Our target was a bacterial DUF4926 domain-containing protein, with this sequence: MKSRYKLLDVVALEKDFPNDGLLKGQVGTIVEELSSNEFIVEFCDNEGKTYSLKVVKSNQIIPLYFYPQTINPDSKHPSV

We started from a minibinder of 91 residues: NNNSFFDFDKLSFEDKTRLLYRRLEIVSIIIKYVLKNSKPKPEQKKILEEFLKKVDFMIKYIENVNEKELEELNKEFEEIREITKEILNSN

Structure prediction before any mutation:
């Protein structure tokens, strides 16, 4: 298991993709894993409609966390 | 919101159509990715090229199908996706 990301992870772009109408910082969701390093990310418009489906590499995205992050607050036996 | 959006069998015809359309777009991207970036064997490449043509046709005509035809398209889609994923994962 060398993949840094998994299905349904929320991510932001680290670079622009002008030909796809996508900008650094845009938020999307991983909808497919193509390899350990490449994923399909879905970007939706303001109405929740799919705007773009883009193949990205791991180094072209960063993870986003919707909740305040604490290191395993509910785990008594951290899995690493 | 109601349970029809989370239960496939209870989705409206419109929602089933939109879901299949999105899935066809995604599988088209997967097929193109394998053809461009993986090294499929010659027989796998031929299969994927045929699948891409079928998916492109299905995308063009999905809005003109009735519910029975939509169910038939969905079955064909599931076969295409399964085989495409097997080829992706073997390369």
């Amino acid at each position: 298991m060398k993949s840094r990301y998994k299905l349904l992870d929320v991510v932001a772009l680290e670079k622009d993709f002008p030909n796809d109408g996508l900008l650094k910082g845009q938020v999307g969701t991983i909808v497919e894993e193509l390899s350990s390093n490449e994923f399909i990310v879905e970007f939706c418009d303001n109405e929740g409609k799919t705007y773009s489906l883009k193949v990205v590499k791991s180094n072209q995205i960063i993870p986003l966390y919707f909740y305040p992050q604490t290191i395993n607050p509910d785990s008594k036996h951290p899995s690493v | 919101n109601n349970n029809s959006f989370f239960d496939f069998d209870k989705l409206s015809f419109e929602d089933k159509t939109r879901l299949l359309y999105r899935r066809l777009e995604i599988v088209s991207i997967i097929i193109k990715y394998v053809l461009k970036n993986s090294k499929p064997k010659p027989e796998q490449k031929k299969i994927l090229e045929e699948f891409l043509k079928k998916v492109d046709f299905m995308i063009k005509y999905i809005e003109n199908v009735n519910e029975k035809e939509l169910e038939e398209l969905n079955k064909e889609f599931e076969e295409i996706r399964e085989i495409t994923k097997e080829i992706l994962n073997s390369n």

The site lay mostly on the target's strands, where nonpolar V31, L34, I40 and L53 sat among acidic E32, E38 and E42. From the binder's first helix, I26 rested against target V31 and L53, I29 against I40 and L53, and I30 against E32 and L34. Binder R22 formed a salt bridge with E42, while Y33 lay on L34 and hydrogen-bonded to E38. From the third helix, R81 and K85 both paired with target E32, and L88 met L34.

Every structure and outcome here was computed, and none was measured. Each design was compared with the best one so far, which I'll call the template.

The first design, R22H+E25V+I26R+Y33I, appeared highly detrimental to predicted binding. It could not be placed on the target with any certainty, so I have no new contacts to describe. All four changes fell on the first helix. They removed the arginine that paired with target E42 and the hydroxyl available to E38, and put a charge where I26 had met nonpolar V31 and L53. Any of these could have hurt, and we kept the starting template.

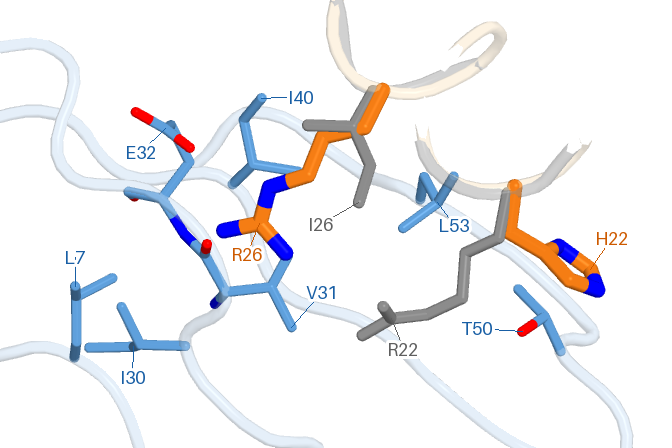
I26R and R22H, laid onto the earlier pose near target V31, E32, I40 and L53, with old side chains gray, new ones orange and target residues blue. Here and below, any dashes link polar atoms that lie close in one sampled model; only those that persist from model to model count as bonds in the text.

Next came Y33W alone, which was predicted to stabilize the complex. Like the tyrosine, the tryptophan lay against target L34 and E38 and hydrogen-bonded to E38, but it also reached S35. An indole offers a broader face while still carrying a hydrogen-bond donor, which probably suited this spot where a leucine adjoins an acid. This design became the template.

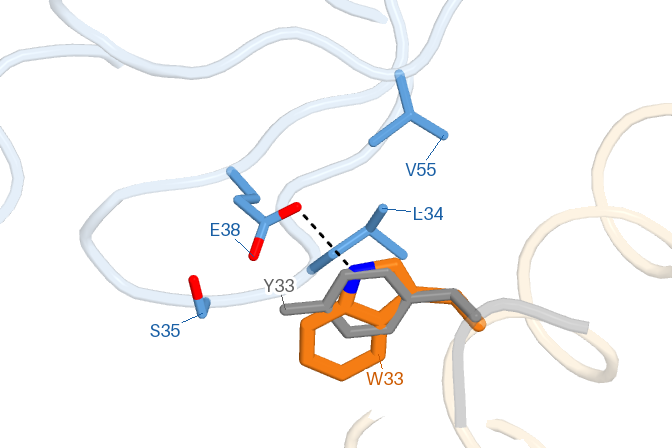
Y33W beside target L34, S35, E38 and V55.

With I30W+W33K+K85H+L88Y, predicted affinity fell far below the template's, and the binder took a different pose. Its W30 now met target L34, I40 and V55, while K33 gave up L34, S35 and E38 and only grazed L53. On the third helix, H85 traded the salt bridge with E32 for hydrogen bonds to E38 and the L34 backbone, and Y88 moved from L34 to V55. These new contacts apparently did not make up for the old arrangement.

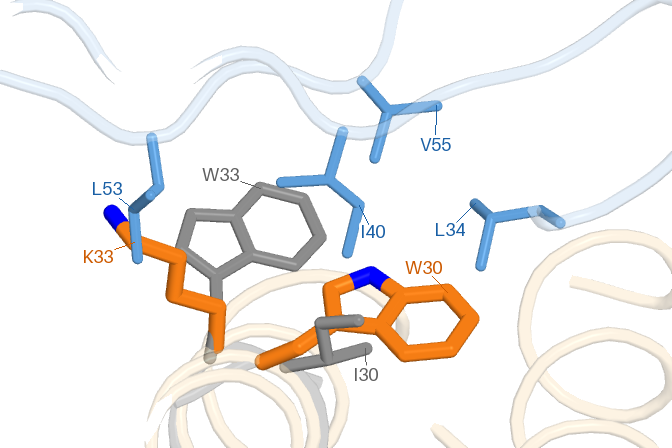
I30W and W33K near target L34, I40, L53 and V55, with the old binder laid onto the new pose.

R22N+E25D+I30L+R81I was a large loss for modelled binding. Binder N22 hydrogen-bonded to target E42 and T50 in place of a salt bridge, and I81 lost the bridge to E32, scarcely reaching it. The shorter D25 drew back from L53, whereas L30 kept the isoleucine's partners. Giving up two charge pairs on an acidic surface is a plausible cause, though no single change could be blamed.

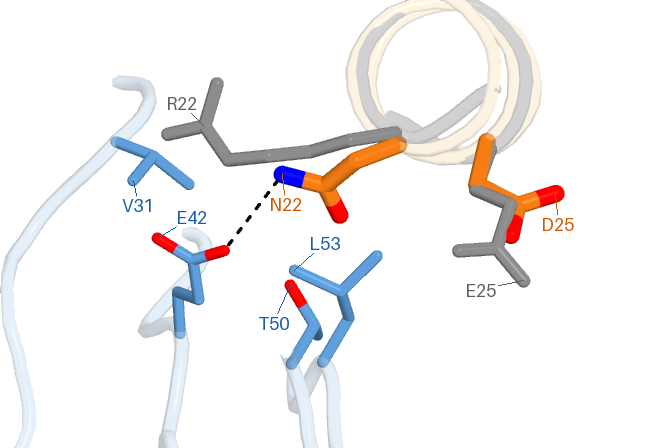
R22N and E25D with target V31, E42, T50 and L53.

L88Y, this time by itself, appeared strongly detrimental in the prediction. The leucine on the third helix had nestled against target L34, but the tyrosine only brushed L34 and S35. One turn away, binder K85 also lost its salt bridge to E32. I would infer that the long, rigid ring fitted poorly and disturbed how this end of the helix sat.

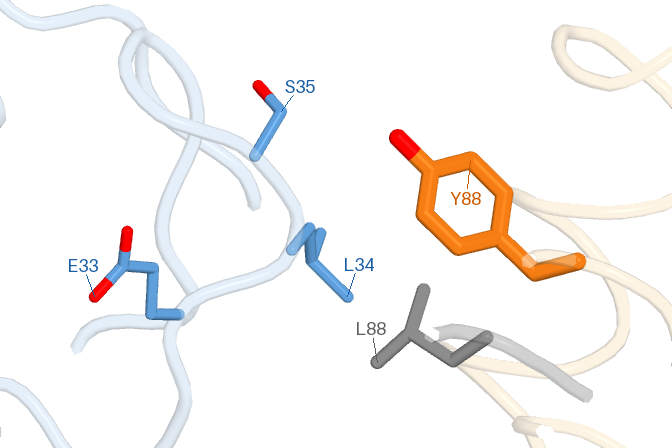
L88Y next to target E33, L34 and S35.

The computed outcome of W33F was a greatly destabilized complex. Phenylalanine still lay against target L34 and E38, but it lost the contact with S35 and had no donor for E38. Both tyrosine and tryptophan had made that hydrogen bond, which suggests that an aromatic ring alone was not enough here. The template kept W33.

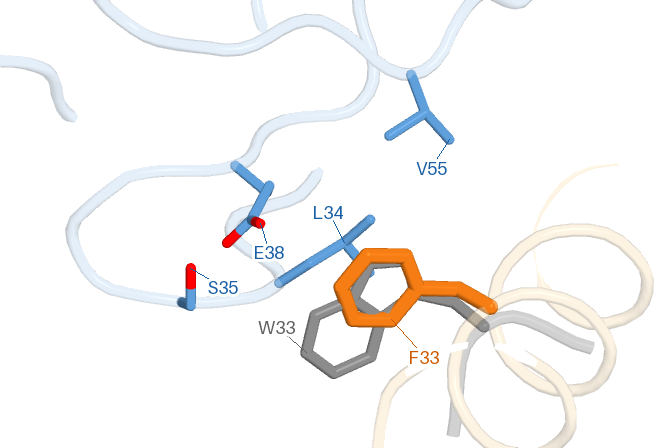
W33F beside target L34, S35, E38 and V55.

For K75A+F77A+E78F+R81Y, all on the third helix, predicted affinity rose relative to the template. Binder Y81 replaced the arginine's salt bridge to target E32 with a hydrogen bond and close packing against that same glutamate. Positions 75, 77 and 78 had no lasting target contact before or after, and elsewhere binder I26 let go of V31. The tyrosine is the tempting explanation, but it was never tried alone, and the others may have altered how the helices sat together. All four changes went into the new template.

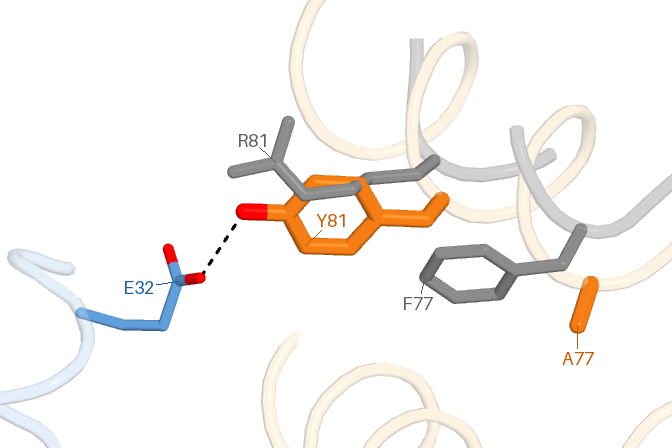
R81Y and F77A, shown with target E32.

D15R was predicted to be binding-neutral. It reversed a charge on the first helix, but neither side chain held a contact with the target. An added positive charge evidently did little without an acid to pair with, and we kept D15.

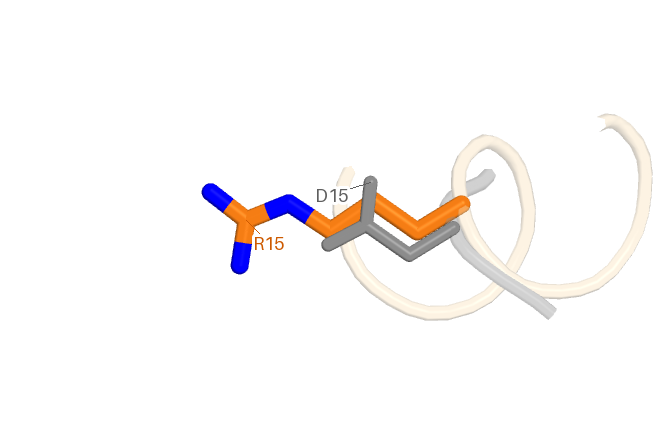
D15R, with no target residue close enough to draw.

D56N appeared inconsequential for computed binding. This position on the second helix made no stable contact as either acid or amide, so the template stayed as it was.

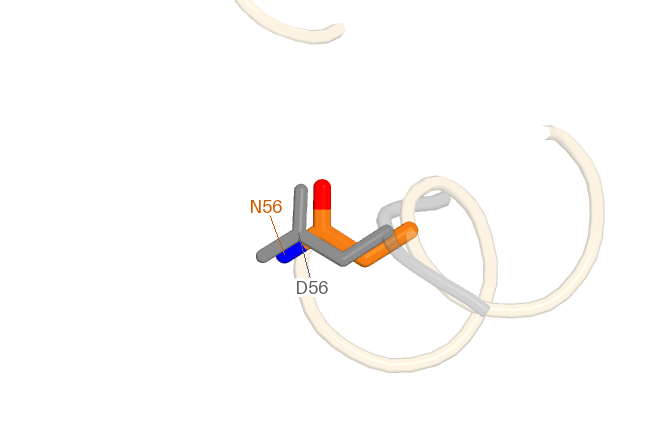
D56N, with no target residue in close range.

S90A left the modelled complex about as stable as before. Alanine generally suits a helix, but at the far end of the third helix neither it nor the serine engaged the target. We retained S90.

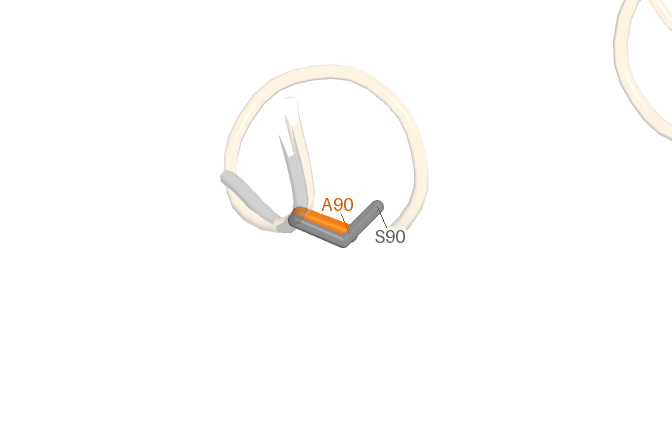
S90A, with no target residue near enough to show.

With R23D, predicted affinity roughly matched the template's. Binder position 23 was right next to the salt-bridging R22, yet neither its arginine nor its aspartate held on to the target. Neighbors in a helix point about a hundred degrees apart, which may be why this reversal was tolerated. It was not carried forward.

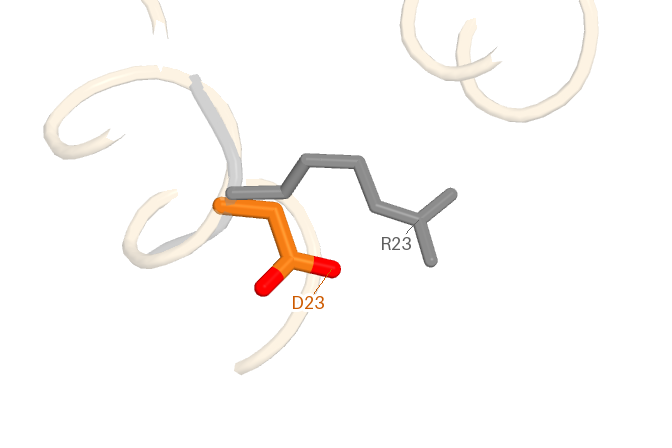
R23D, with no target residue drawn nearby.

I30Q was a heavy loss for predicted binding. The isoleucine had sat against target E32 and L34, and the glutamine stayed on L34 while gaining a hydrogen bond to E32. But further along the first helix, binder I26 lost its contact with E32, and R18 lost its contact with K49 in a target loop. The branched, nonpolar side chain probably helped seat the whole helix, and one hydrogen bond could not replace that.

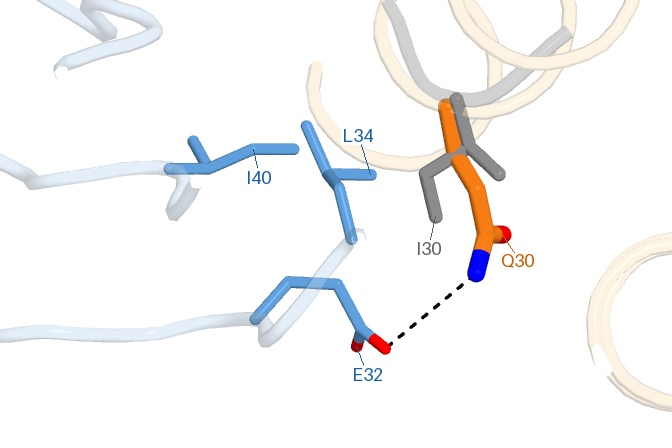
I30Q among target E32, L34 and I40.

F5M appeared to make little difference to modelled binding. It exchanged one nonpolar side chain for another in the binder's opening loop, where neither had a persistent target contact. The template kept F5.

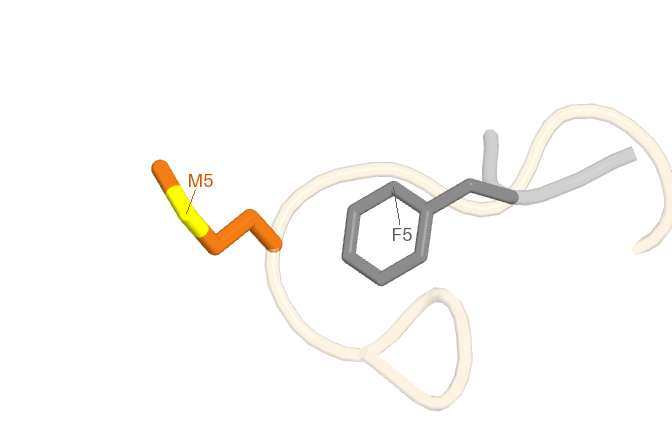
F5M, with the old binder laid onto the new pose and no target residue close enough to draw.

R18Q+E25M+W33V+L88I was predicted to destabilize the complex severely. Binder V33 held only target L34, giving up S35 and the hydrogen bond to E38. Q18 hardly reached K49, and the same was true of M25 with L53 and I88 with L34, while binder I26 slipped off E32. The valine's missing donor echoed what we saw with phenylalanine, but with contacts thinning at all four positions, it may have been only part of the cause.

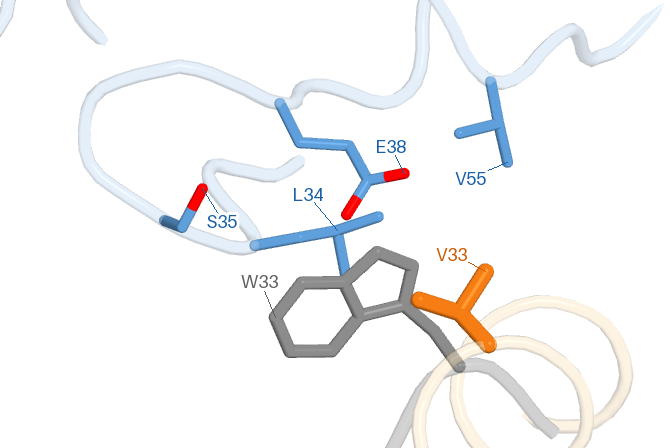
W33V beside target L34, S35, E38 and V55.

For I83E, expected affinity stayed level with the template's. The change put a charge on the third helix, between Y81 and K85, but neither the old side chain nor the new one made a steady target contact. We stayed with I83.

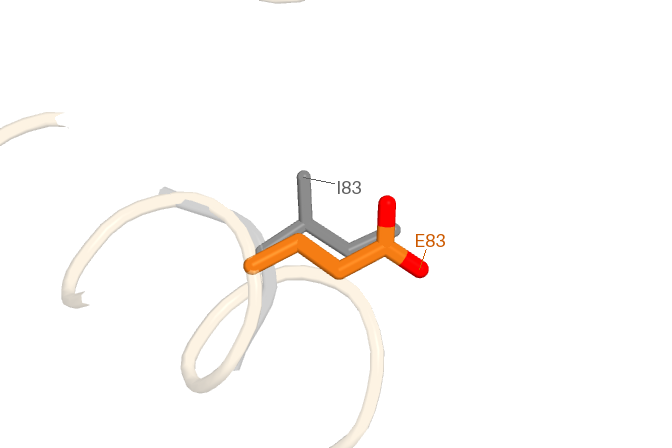
I83E, with no target residue within drawing range.

N3E was binding-neutral in the prediction. Near the binder's N terminus, neither asparagine nor glutamate settled against the target, and the change was not kept.

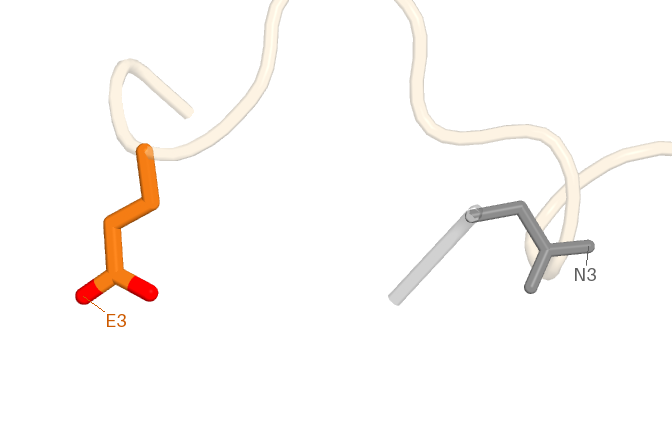
N3E, with the old binder laid onto the new pose and no nearby target residue to show.

The best design, then, was Y33W+K75A+F77A+E78F+R81Y. It was predicted to bind better than the start, with a confidently modelled interface, and this was its sequence: NNNSFFDFDKLSFEDKTRLLYRRLEIVSIIIKWVLKNSKPKPEQKKILEEFLKKVDFMIKYIENVNEKELEELNAEAFEIYEITKEILNSN

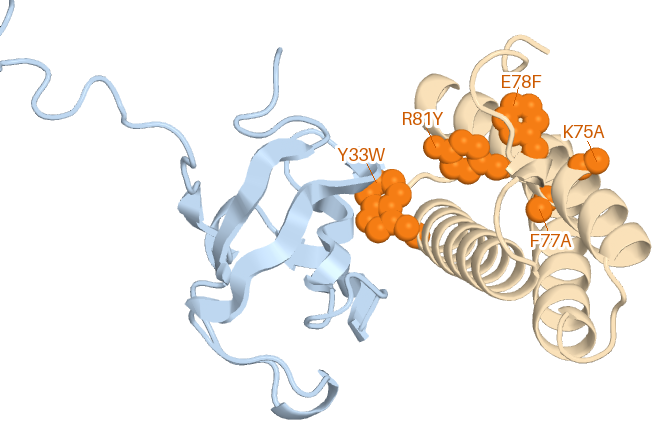
The whole final complex, with the target pale blue, the binder pale orange and the side chains that differ from the start as orange spheres.

So what did this target want from a binder? The predictions favored a nonpolar core on the first helix, with I26, I29 and I30 covering target L53, I40 and L34, and with R18 and E25 resting against target K49 and L53. At binder position 33 they favored a large aromatic able to donate a hydrogen bond to target E38, tryptophan above tyrosine. On the third helix they favored leucine at 88, against target L34.

Around that core, the preferred design gave the target's acids direct partners: binder R22 for E42, and K85 and Y81 for E32, though the support for those choices came from contacts and grouped changes. The clearest things to avoid were a ring without a donor at 33, a polar glutamine at 30 and a bulky tyrosine at 88. Single changes away from the contact face, even charge reversals, left predicted binding about where it was.